A surface that mixes positive charge with exposed hydrophobic groups poses a double problem: a binder must cover the greasy parts without stranding the charges away from water. The site on the large ribosomal subunit protein eL31 from Trichinella was such a surface, with lysines and arginines around isoleucines, a proline and a tryptophan.

The target sequence was: MVKKQKDSSEKSKKLSPVTREYTVHMHKRIHGIGFKKRAPRAIKEIRKFARQQMGTDDVRIDTRLNKHIWSRGIRNVPFRIRIRLSRRENEDEESTTKAYTLVTHVPVESFKRLRTINVQAED

The starting binder, a helical miniprotein of 65 residues, was: DEEEEEVLEELKETLSKAKSDSEYIDRFVDFYEEVVDENEEIADKIAKMYIKALDNGTYFKELLQ

The predicted pose of the binder on its target:
């Protein structure tokens, strides 16, 4: 089947700013990982998720999200994490790419009825 | 404690090269994963120090200074 090749037009959309919220099902992503490696693996899985969803190699994790993941200790990574992926333009600062994705934590009381959404800028 | 001091010095060095909060986070993750495979006792100590720094709202390299 010919569809194995990635369409290059998907990569050109990295330049378009977009913000979406996702719920990451971390429990399934860290299953089978030694408990001393769970927090660092969670960071890597979130980075991988952001690359897959936003199509940027430059993924920047916010310090508040990092704190949330480590906050219960190495072993007790939250089972689900609500995150906001914001793709933004690079302005020649510290990167060779034209776009990057900022990953921030969205604190929620419940994950019920939370779906992937596009977040509009407040105007 | 000589091994521990060497690990802490190496950690301080690699974190000092970080140019952003995100790079700092990645550098610690990569370093921790190498240490935990070699010496879990030292890995536990650096993880506890890291978590304490995060709770205080500071970078780990500043805590080591």
């Amino acid at each position: 089947m010919v569809k194995k090749q990635k369409d290059s037009s998907e990569k050109s959309k990295k330049l378009s700013p977009v913000t979406r919220e996702y719920t990451v099902h971390m429990h399934k992503r860290i299953h089978g990982i030694g408990f001393k490696k769970r927090a660092p693996r969670a960071i890597k899985e979130i980075r991988k998720f952001a690359r897959q969803q936003m199509g940027t190699d430059d993924v920047r994790i916010d310090t508040r999200l990092n704190k949330h993941i480590w906050s219960r200790g190495i072993r007790n990574v939250p089972f689900r994490i609500r995150i906001r992926l914001s793709r933004r333009e690079n302005e020649d600062e510290e990167s060779t790419t034209k776009a990057y994705t900022l990953v921030t934590h969205v604190p929620v009381e419940s994950f019920k009825r939370l779906r992937t959404i596009n977040v509009q800028a407040e105007d | 404690d000589e091994e521990e001091e060497e690990v802490l010095e190496e950690l301080k060095e690699t974190l000092s090269k970080a140019k952003s909060d995100s790079e700092y986070i990645d550098r610690f993750v990569d370093f921790y994963e190498e240490v935990v495979d070699e010496n879990e006792e030292i890995a536990d100590k650096i993880a506890k120090m890291y978590i304490k720094a995060l709770d205080n709202g500071t970078y780990f390299k500043e805590l080591l200074q």

All structures and binding outcomes here came from computation, not experiment. The binder met the target through its second and third helices, and each candidate was built from the running best and compared with it.

The first candidate carried Asp26→Glu and Asp37→Glu, lengthening binder acids that formed salt bridges with the target's Arg47 and Lys37, respectively. Under these substitutions, predicted affinity hardly moved, and the starting design remained the running best. Both bridges survived, suggesting that the flexible partners tolerated either length, although binder Val36 and Leu54 each lost some packing.

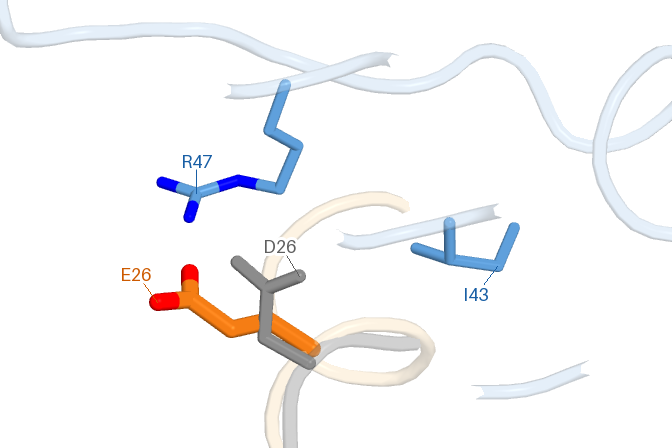
Asp26→Glu beside the target's Ile43 and Arg47, with the old side chain gray, the new one orange and target residues blue. Throughout, dashed lines are the polar contacts of just the one model drawn; the text follows the consensus of the predictions, so the two can differ.

Next came Glu40→Gln, Tyr50→Phe and Asp55→Trp. Binder Glu40 had paired with the target's Lys36, Tyr50 had hydrogen-bonded to its Asn66 and rested on its Trp70, and Asp55 had grazed its Lys67. In silico, affinity fell sharply, and no reliable complex emerged. Removing a charge and a hydrogen-bonding hydroxyl while adding a bulky ring offered several possible causes, none separable.

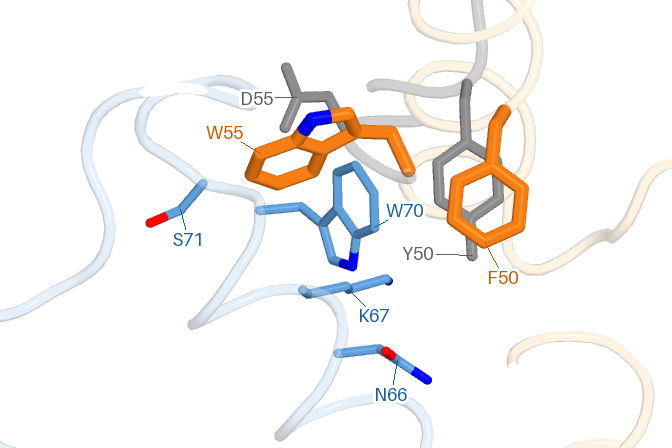
Tyr50→Phe and Asp55→Trp near the target's Asn66, Lys67, Trp70 and Ser71.

Lys19→Arg, Phe28→Met and Glu33→Trp followed. Lys19, in a binder loop, had no lasting contact; Phe28 lay against the target's Trp70; and Glu33 touched its Pro40 and salt-bridged its Lys44. When introduced, the three had little effect on predicted binding and were not kept. The new tryptophan spread over the target's Ile33, Lys37, Pro40, Arg41 and Lys44, while Met28 made no steady contact. A gain at one position may have offset a loss at the other.

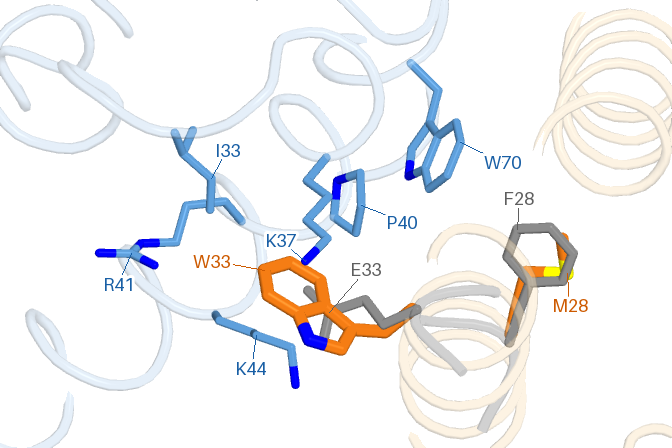
Glu33→Trp and Phe28→Met with the target's Ile33, Lys37, Pro40, Arg41, Lys44 and Trp70.

Another candidate paired Lys19→Met with Asp55→Gln, replacing the noncontacting loop lysine and the acid that skimmed the target's Lys67. For this variant, the interface was predicted to bind worse. Met19 only brushed the target's Thr63, and Gln55 its Ser71. Binder Asp21, Ile25 and Ala47 lost packing while Asp26 gained some, hinting at a shifted fit that the edited residues' faint contacts did not explain.

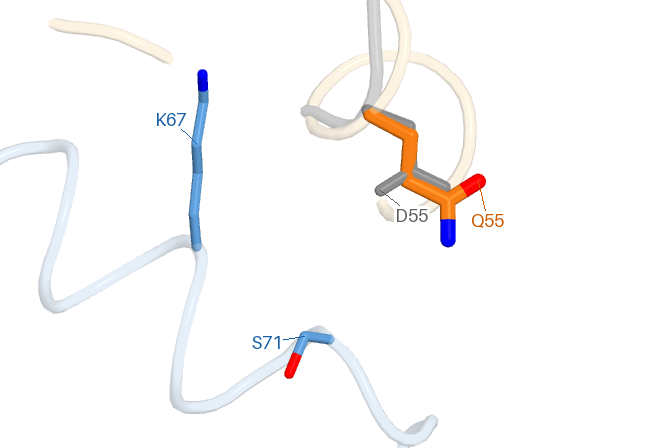
Asp55→Gln near the target's Lys67 and Ser71.

Lys19→Asn, Val29→Asp and Tyr50→Lys changed the same loop position, a valine nestled among the target's Pro40, Ile43 and Lys44, and the tyrosine beside its Asn66 and Trp70. The substitutions weakened modelled binding. Asp29 reached only Pro40, whereas Lys50 kept both of the tyrosine's partners. Contacts rearranged elsewhere, and binder Ser22 lost its hydrogen bond to the target's backbone. A carboxylate on a largely nonpolar patch was a plausible cause, since shedding its water is costly.

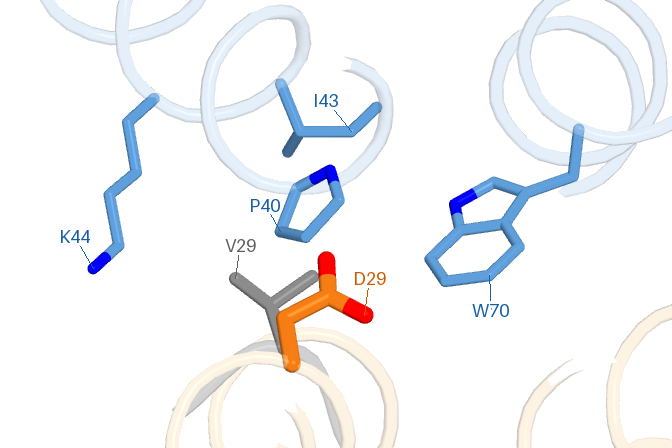
Val29→Asp among the target's Pro40, Ile43, Lys44 and Trp70.

The next candidate combined Asp30→Glu, Ile51→Leu and Leu54→Glu. Asp30 had salt-bridged the target's Lys44; on the binder's third helix, Ile51 had covered the target's Trp70 and Gly73, and Leu54 its Lys67 and Trp70. Under these changes, computed affinity dropped steeply, leaving no trustworthy pose. Putting a charge beside the tryptophan's ring looked the harshest change, although reshaping position 51 could also have hurt.

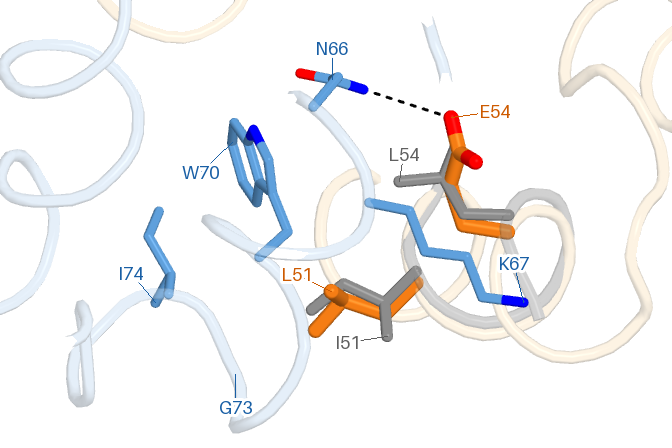
Ile51→Leu and Leu54→Glu by the target's Asn66, Lys67, Trp70, Gly73 and Ile74.

Ile25→Thr and Phe28→Met altered neighbors on the binder's second helix, the isoleucine packed against the target's Ile43, Ile61 and Asn66 and the phenylalanine against its Trp70. In silico, the pair lowered affinity greatly, and the binder could not be placed with confidence. Met28 had been tolerated earlier, so suspicion fell on the smaller, more polar threonine, though Trp33 might have masked a cost of Met28 on that occasion.

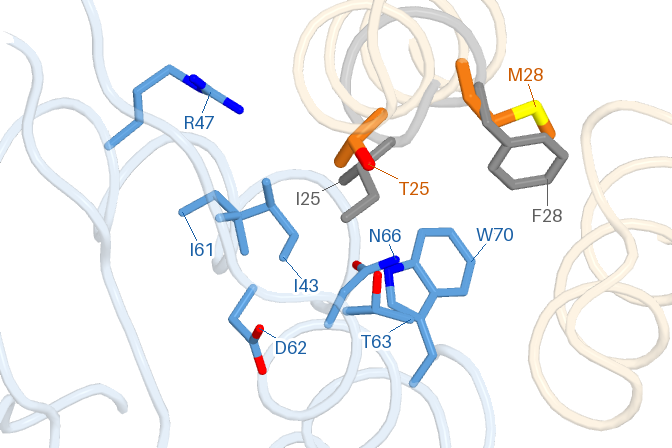
Ile25→Thr and Phe28→Met with the target's Ile43, Arg47, Ile61, Thr63, Asn66 and Trp70.

Asp30→Asn, Glu33→Leu and Asp55→Lys removed three binder acids: the two that bridged to the target's Lys44, of which Glu33 also touched its Pro40, and the one near its Lys67. Introduced together, they improved predicted binding, and this candidate became the running best. Asn30 hydrogen-bonded to Lys44, Leu33 packed against the target's Lys37, Pro40 and Lys44, and Lys55 remained peripheral. A lysine has a hydrocarbon stem as well as a charged tip, and covering those stems and the proline may have been worth more than exposed salt bridges.

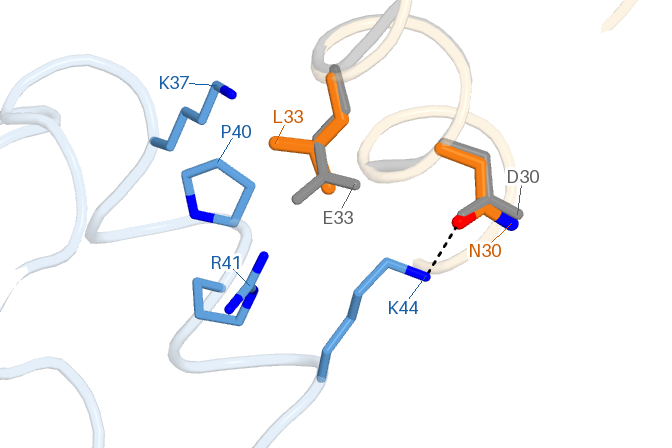
Glu33→Leu and Asp30→Asn facing the target's Lys37, Pro40, Arg41 and Lys44.

Asp26→Glu, Asn30→Asp and Leu33→Glu then lengthened the acid at the target's Arg47 and reversed the two recent substitutions facing its Lys44. The variant's interface was expected to bind worse. Glu26 kept its salt bridge and both bridges to Lys44 returned, but position 33 no longer packed on the target's Lys37. Because Lys55 was still present and Glu26 had seemed harmless before, the earlier gain probably involved position 30, position 33 or both.

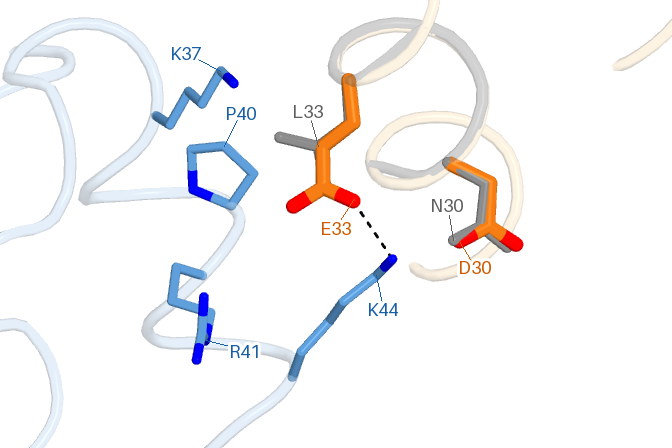
Leu33→Glu and Asn30→Asp facing the target's Lys37, Pro40, Arg41 and Lys44.

In Glu6→Lys, Leu33→Glu and Val36→Ala, the first residue lay away from the target, the leucine covered its Lys37, Pro40 and Lys44, and the valine leaned on its Lys36 and Lys37. These substitutions weakened predicted binding. Glu33 again bridged to Lys44 but packed only on Pro40, and Ala36 fell out of steady contact. This fitted a preference for nonpolar cover here, though the loss could not be assigned to either position alone.

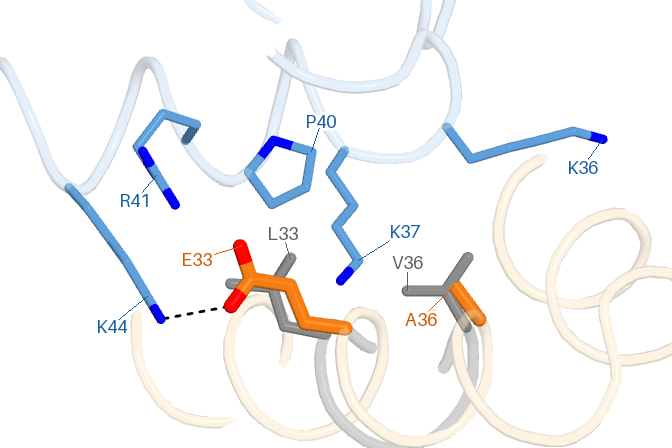
Leu33→Glu and Val36→Ala near the target's Lys36, Lys37, Pro40, Arg41 and Lys44.

Asp26→Glu returned alongside Phe60→Leu. The aspartate had packed and paired with the target's Arg47, while the phenylalanine, in the binder's fourth helix, had no regular target contact. Under this pair, modelled affinity moved upward, and both substitutions entered the running best. Glu26 retained the salt bridge and Leu60 stayed off the interface, so the contacts did not account for the gain. Glu26 had brought no evident benefit in its earlier combinations.

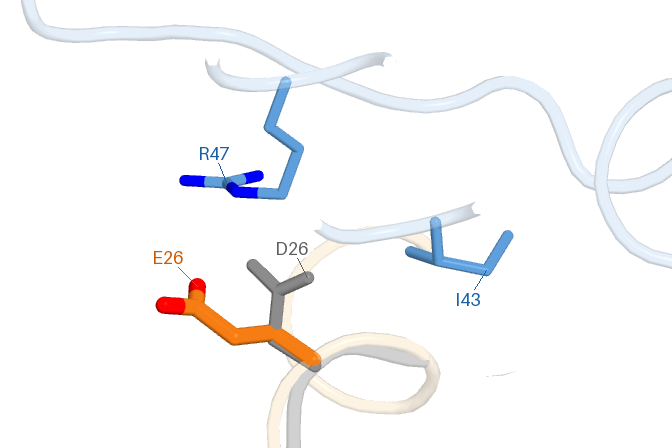
Asp26→Glu beside the target's Ile43 and Arg47.

The following candidate carried Ile25→Leu, Val29→Glu and Tyr50→Ser. Ile25 now sat against the target's Ile61, Thr63 and Asn66, Val29 against its Pro40, Ile43 and Lys44, and Tyr50 against its Asn66 and Trp70. In silico, affinity was far lower, with no dependable binding arrangement. An acid at 29 had again accompanied a loss, but serine's short reach or leucine's different branching could equally have contributed.

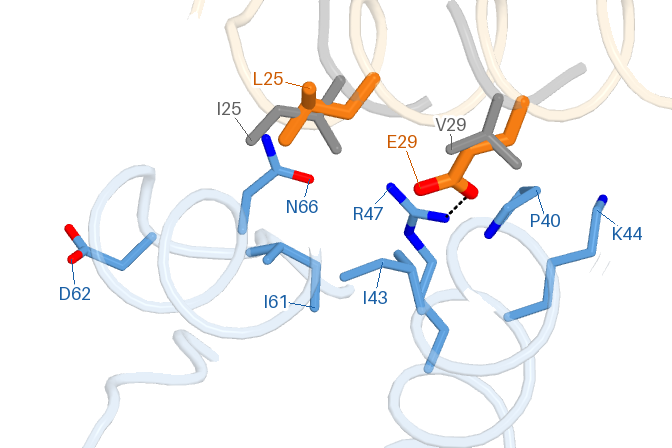
Ile25→Leu and Val29→Glu with the target's Pro40, Ile43, Lys44, Arg47, Ile61, Asp62 and Asn66.

Tyr32→Met, Tyr50→Val and Lys55→Gln came next. Binder Tyr32 had packed on the target's Lys36 and Pro40 and hydrogen-bonded to the backbone of that lysine; Tyr50 had engaged the target's Asn66 and Trp70, and Lys55 had just reached its Lys67. When introduced, they severely impaired predicted binding, and no convincing complex formed. Neither methionine nor valine could supply a tyrosine's combination of broad surface and hydrogen-bond donor, a likely reason.

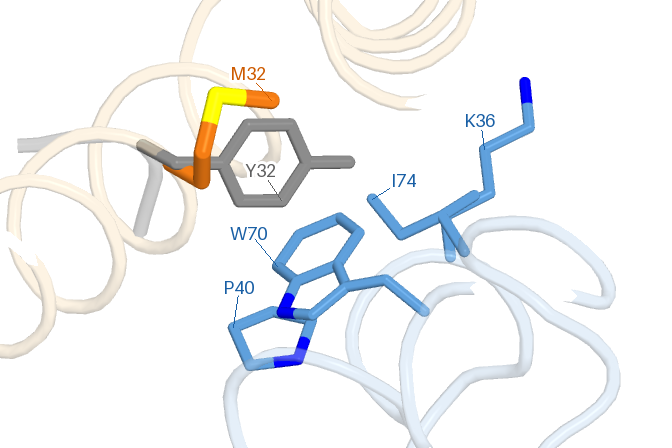
Tyr32→Met near the target's Lys36, Pro40, Trp70 and Ile74.

Ile25→Asn, Val29→Ile and Leu54→Gln changed the binder residues lying, in turn, on the target's Ile61, Thr63 and Asn66, its Pro40, Ile43 and Lys44, and its Lys67 and Trp70. For this variant, computed binding was worse. Asn25 retained only Asn66, and Ile29 lost Lys44. Gln54 gained a hydrogen bond to Asn66 but left Trp70. The added bond apparently did not repay the lost packing.

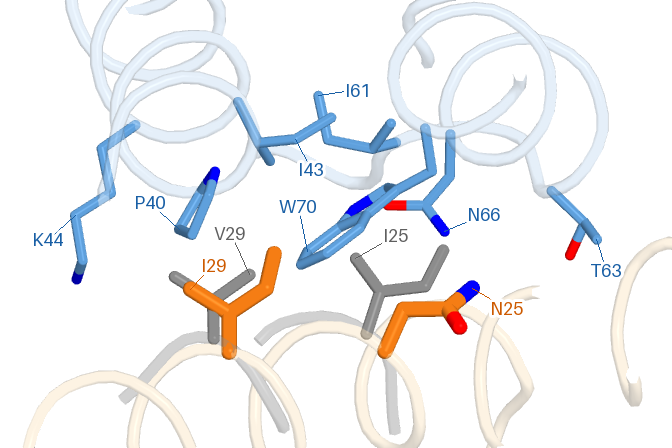
Val29→Ile and Ile25→Asn among the target's Pro40, Ile43, Lys44, Ile61, Thr63, Asn66 and Trp70.

Another candidate introduced Ser22→Asn, Asp44→Leu and Ile51→Tyr. Binder Ser22 had touched the target's Arg60 and hydrogen-bonded to the backbone of its Ile61, Asp44 had paired with its Lys36, and Ile51 had lain on its Trp70 and Gly73. The substitutions drastically weakened predicted binding, leaving the pose uncertain. Larger side chains may have crowded two close approaches, and leucine could not form the salt bridge.

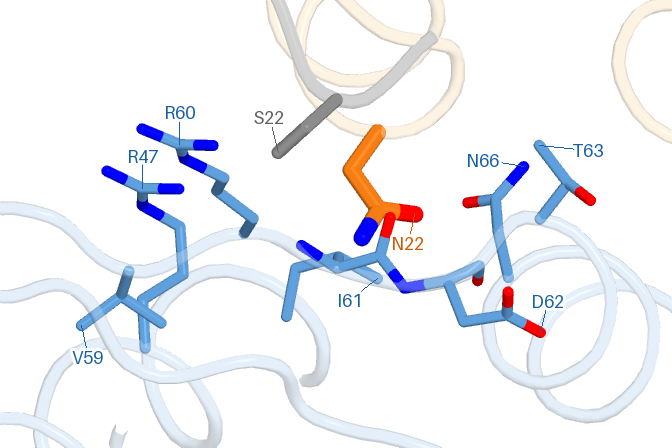
Ser22→Asn, laid onto the earlier design's pose, near the target's Arg47, Val59, Arg60, Ile61, Thr63 and Asn66.

Glu2→Pro and Leu8→Ile in the binder's first helix were joined by Lys61→Leu in its fourth, all at positions without steady target contact. Under these substitutions, predicted affinity rose, making this the running best. The new residues also stayed clear of the target. An effect on the binder's own fold was conceivable, but the interface offered no explanation.

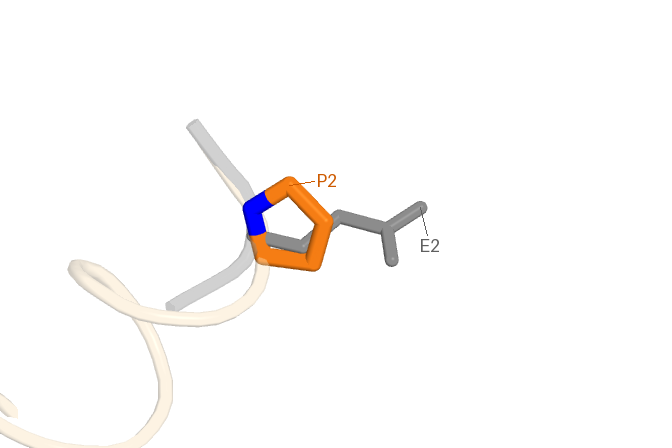
Glu2→Pro, with no target residue close enough to be drawn.

Phe28→Lys, Val29→Phe and Val36→Ala replaced the binder's ring on the target's Trp70, its valine at the target's Pro40, Ile43 and Lys44, and its valine at the target's Lys36 and Lys37. In silico, affinity fell a long way, and no credible pose remained. Phenylalanine may have been too large for position 29, while the other changes gave up nonpolar surface.

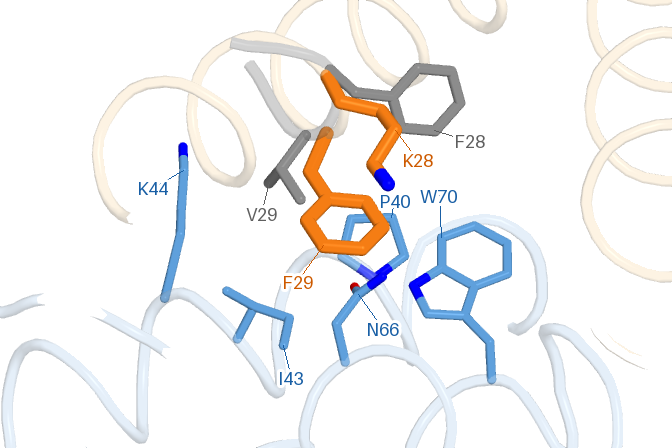
Val29→Phe and Phe28→Lys by the target's Pro40, Ile43, Lys44, Asn66 and Trp70.

Val36→Leu enlarged the binder residue resting on the target's Lys36 and Lys37, while Thr58→Ile and Leu64→Ile altered noncontacting positions in a loop and the fourth helix. When introduced, they left predicted binding about the same and were not carried forward. Leu36 packed on both lysines, though binder Asp37 lost its salt bridge. The position seemed to accept a larger aliphatic group without evident benefit.

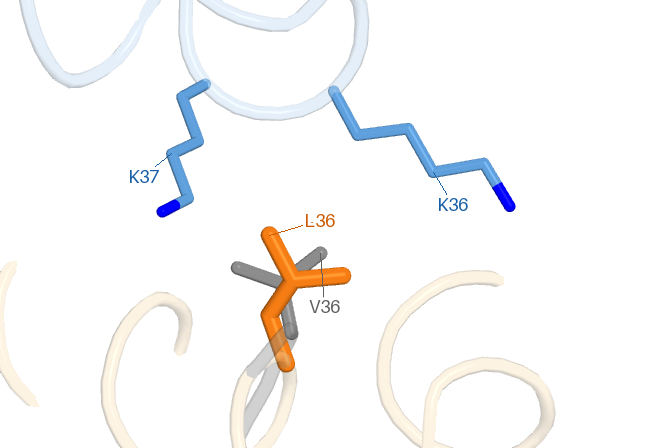
Val36→Leu against the target's Lys36 and Lys37.

The best design overall therefore carried Glu2→Pro, Leu8→Ile, Asp26→Glu, Asp30→Asn, Glu33→Leu, Asp55→Lys, Phe60→Leu and Lys61→Leu. It was predicted to bind far better than the start, through a confidently modelled interface.

Its sequence was: DPEEEEVIEELKETLSKAKSDSEYIERFVNFYLEVVDENEEIADKIAKMYIKALKNGTYLLELLQ

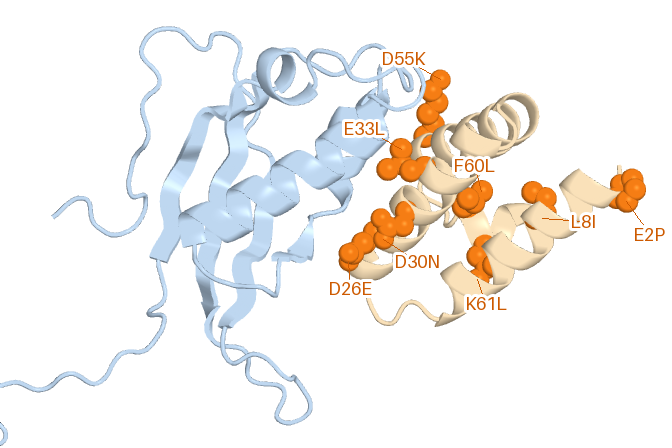
The final complex, with the target pale blue, the binder pale orange and side chains that differ from the start as orange spheres.

The predictions favored a well-fitted nonpolar center: binder Ile25 against the target's Ile61, Thr63 and Asn66, Val29 on its Pro40 and Ile43, and Phe28, Tyr50, Ile51 and Leu54 around its Trp70. Hydrogen bonds from binder Ser22 and Tyr32 to the target's backbone, and from Tyr50 to its Asn66, accompanied that packing. Along the target's lysines, the favored design offered leucine at binder position 33, neutral asparagine at 30 and valine or leucine at 36. It kept acids at 26, 37, 40 and 44 to meet the target's Arg47, Lys37 and Lys36.

The predictions disfavored polar residues at binder positions 25 and 54, acids or added bulk at 29, alanine at 36 and loss of the tyrosines, although these were always changed in combination. Despite the site's positive charge, they favored covering the target's Pro40 and the neighboring lysine stems over adding further salt bridges to its Lys44.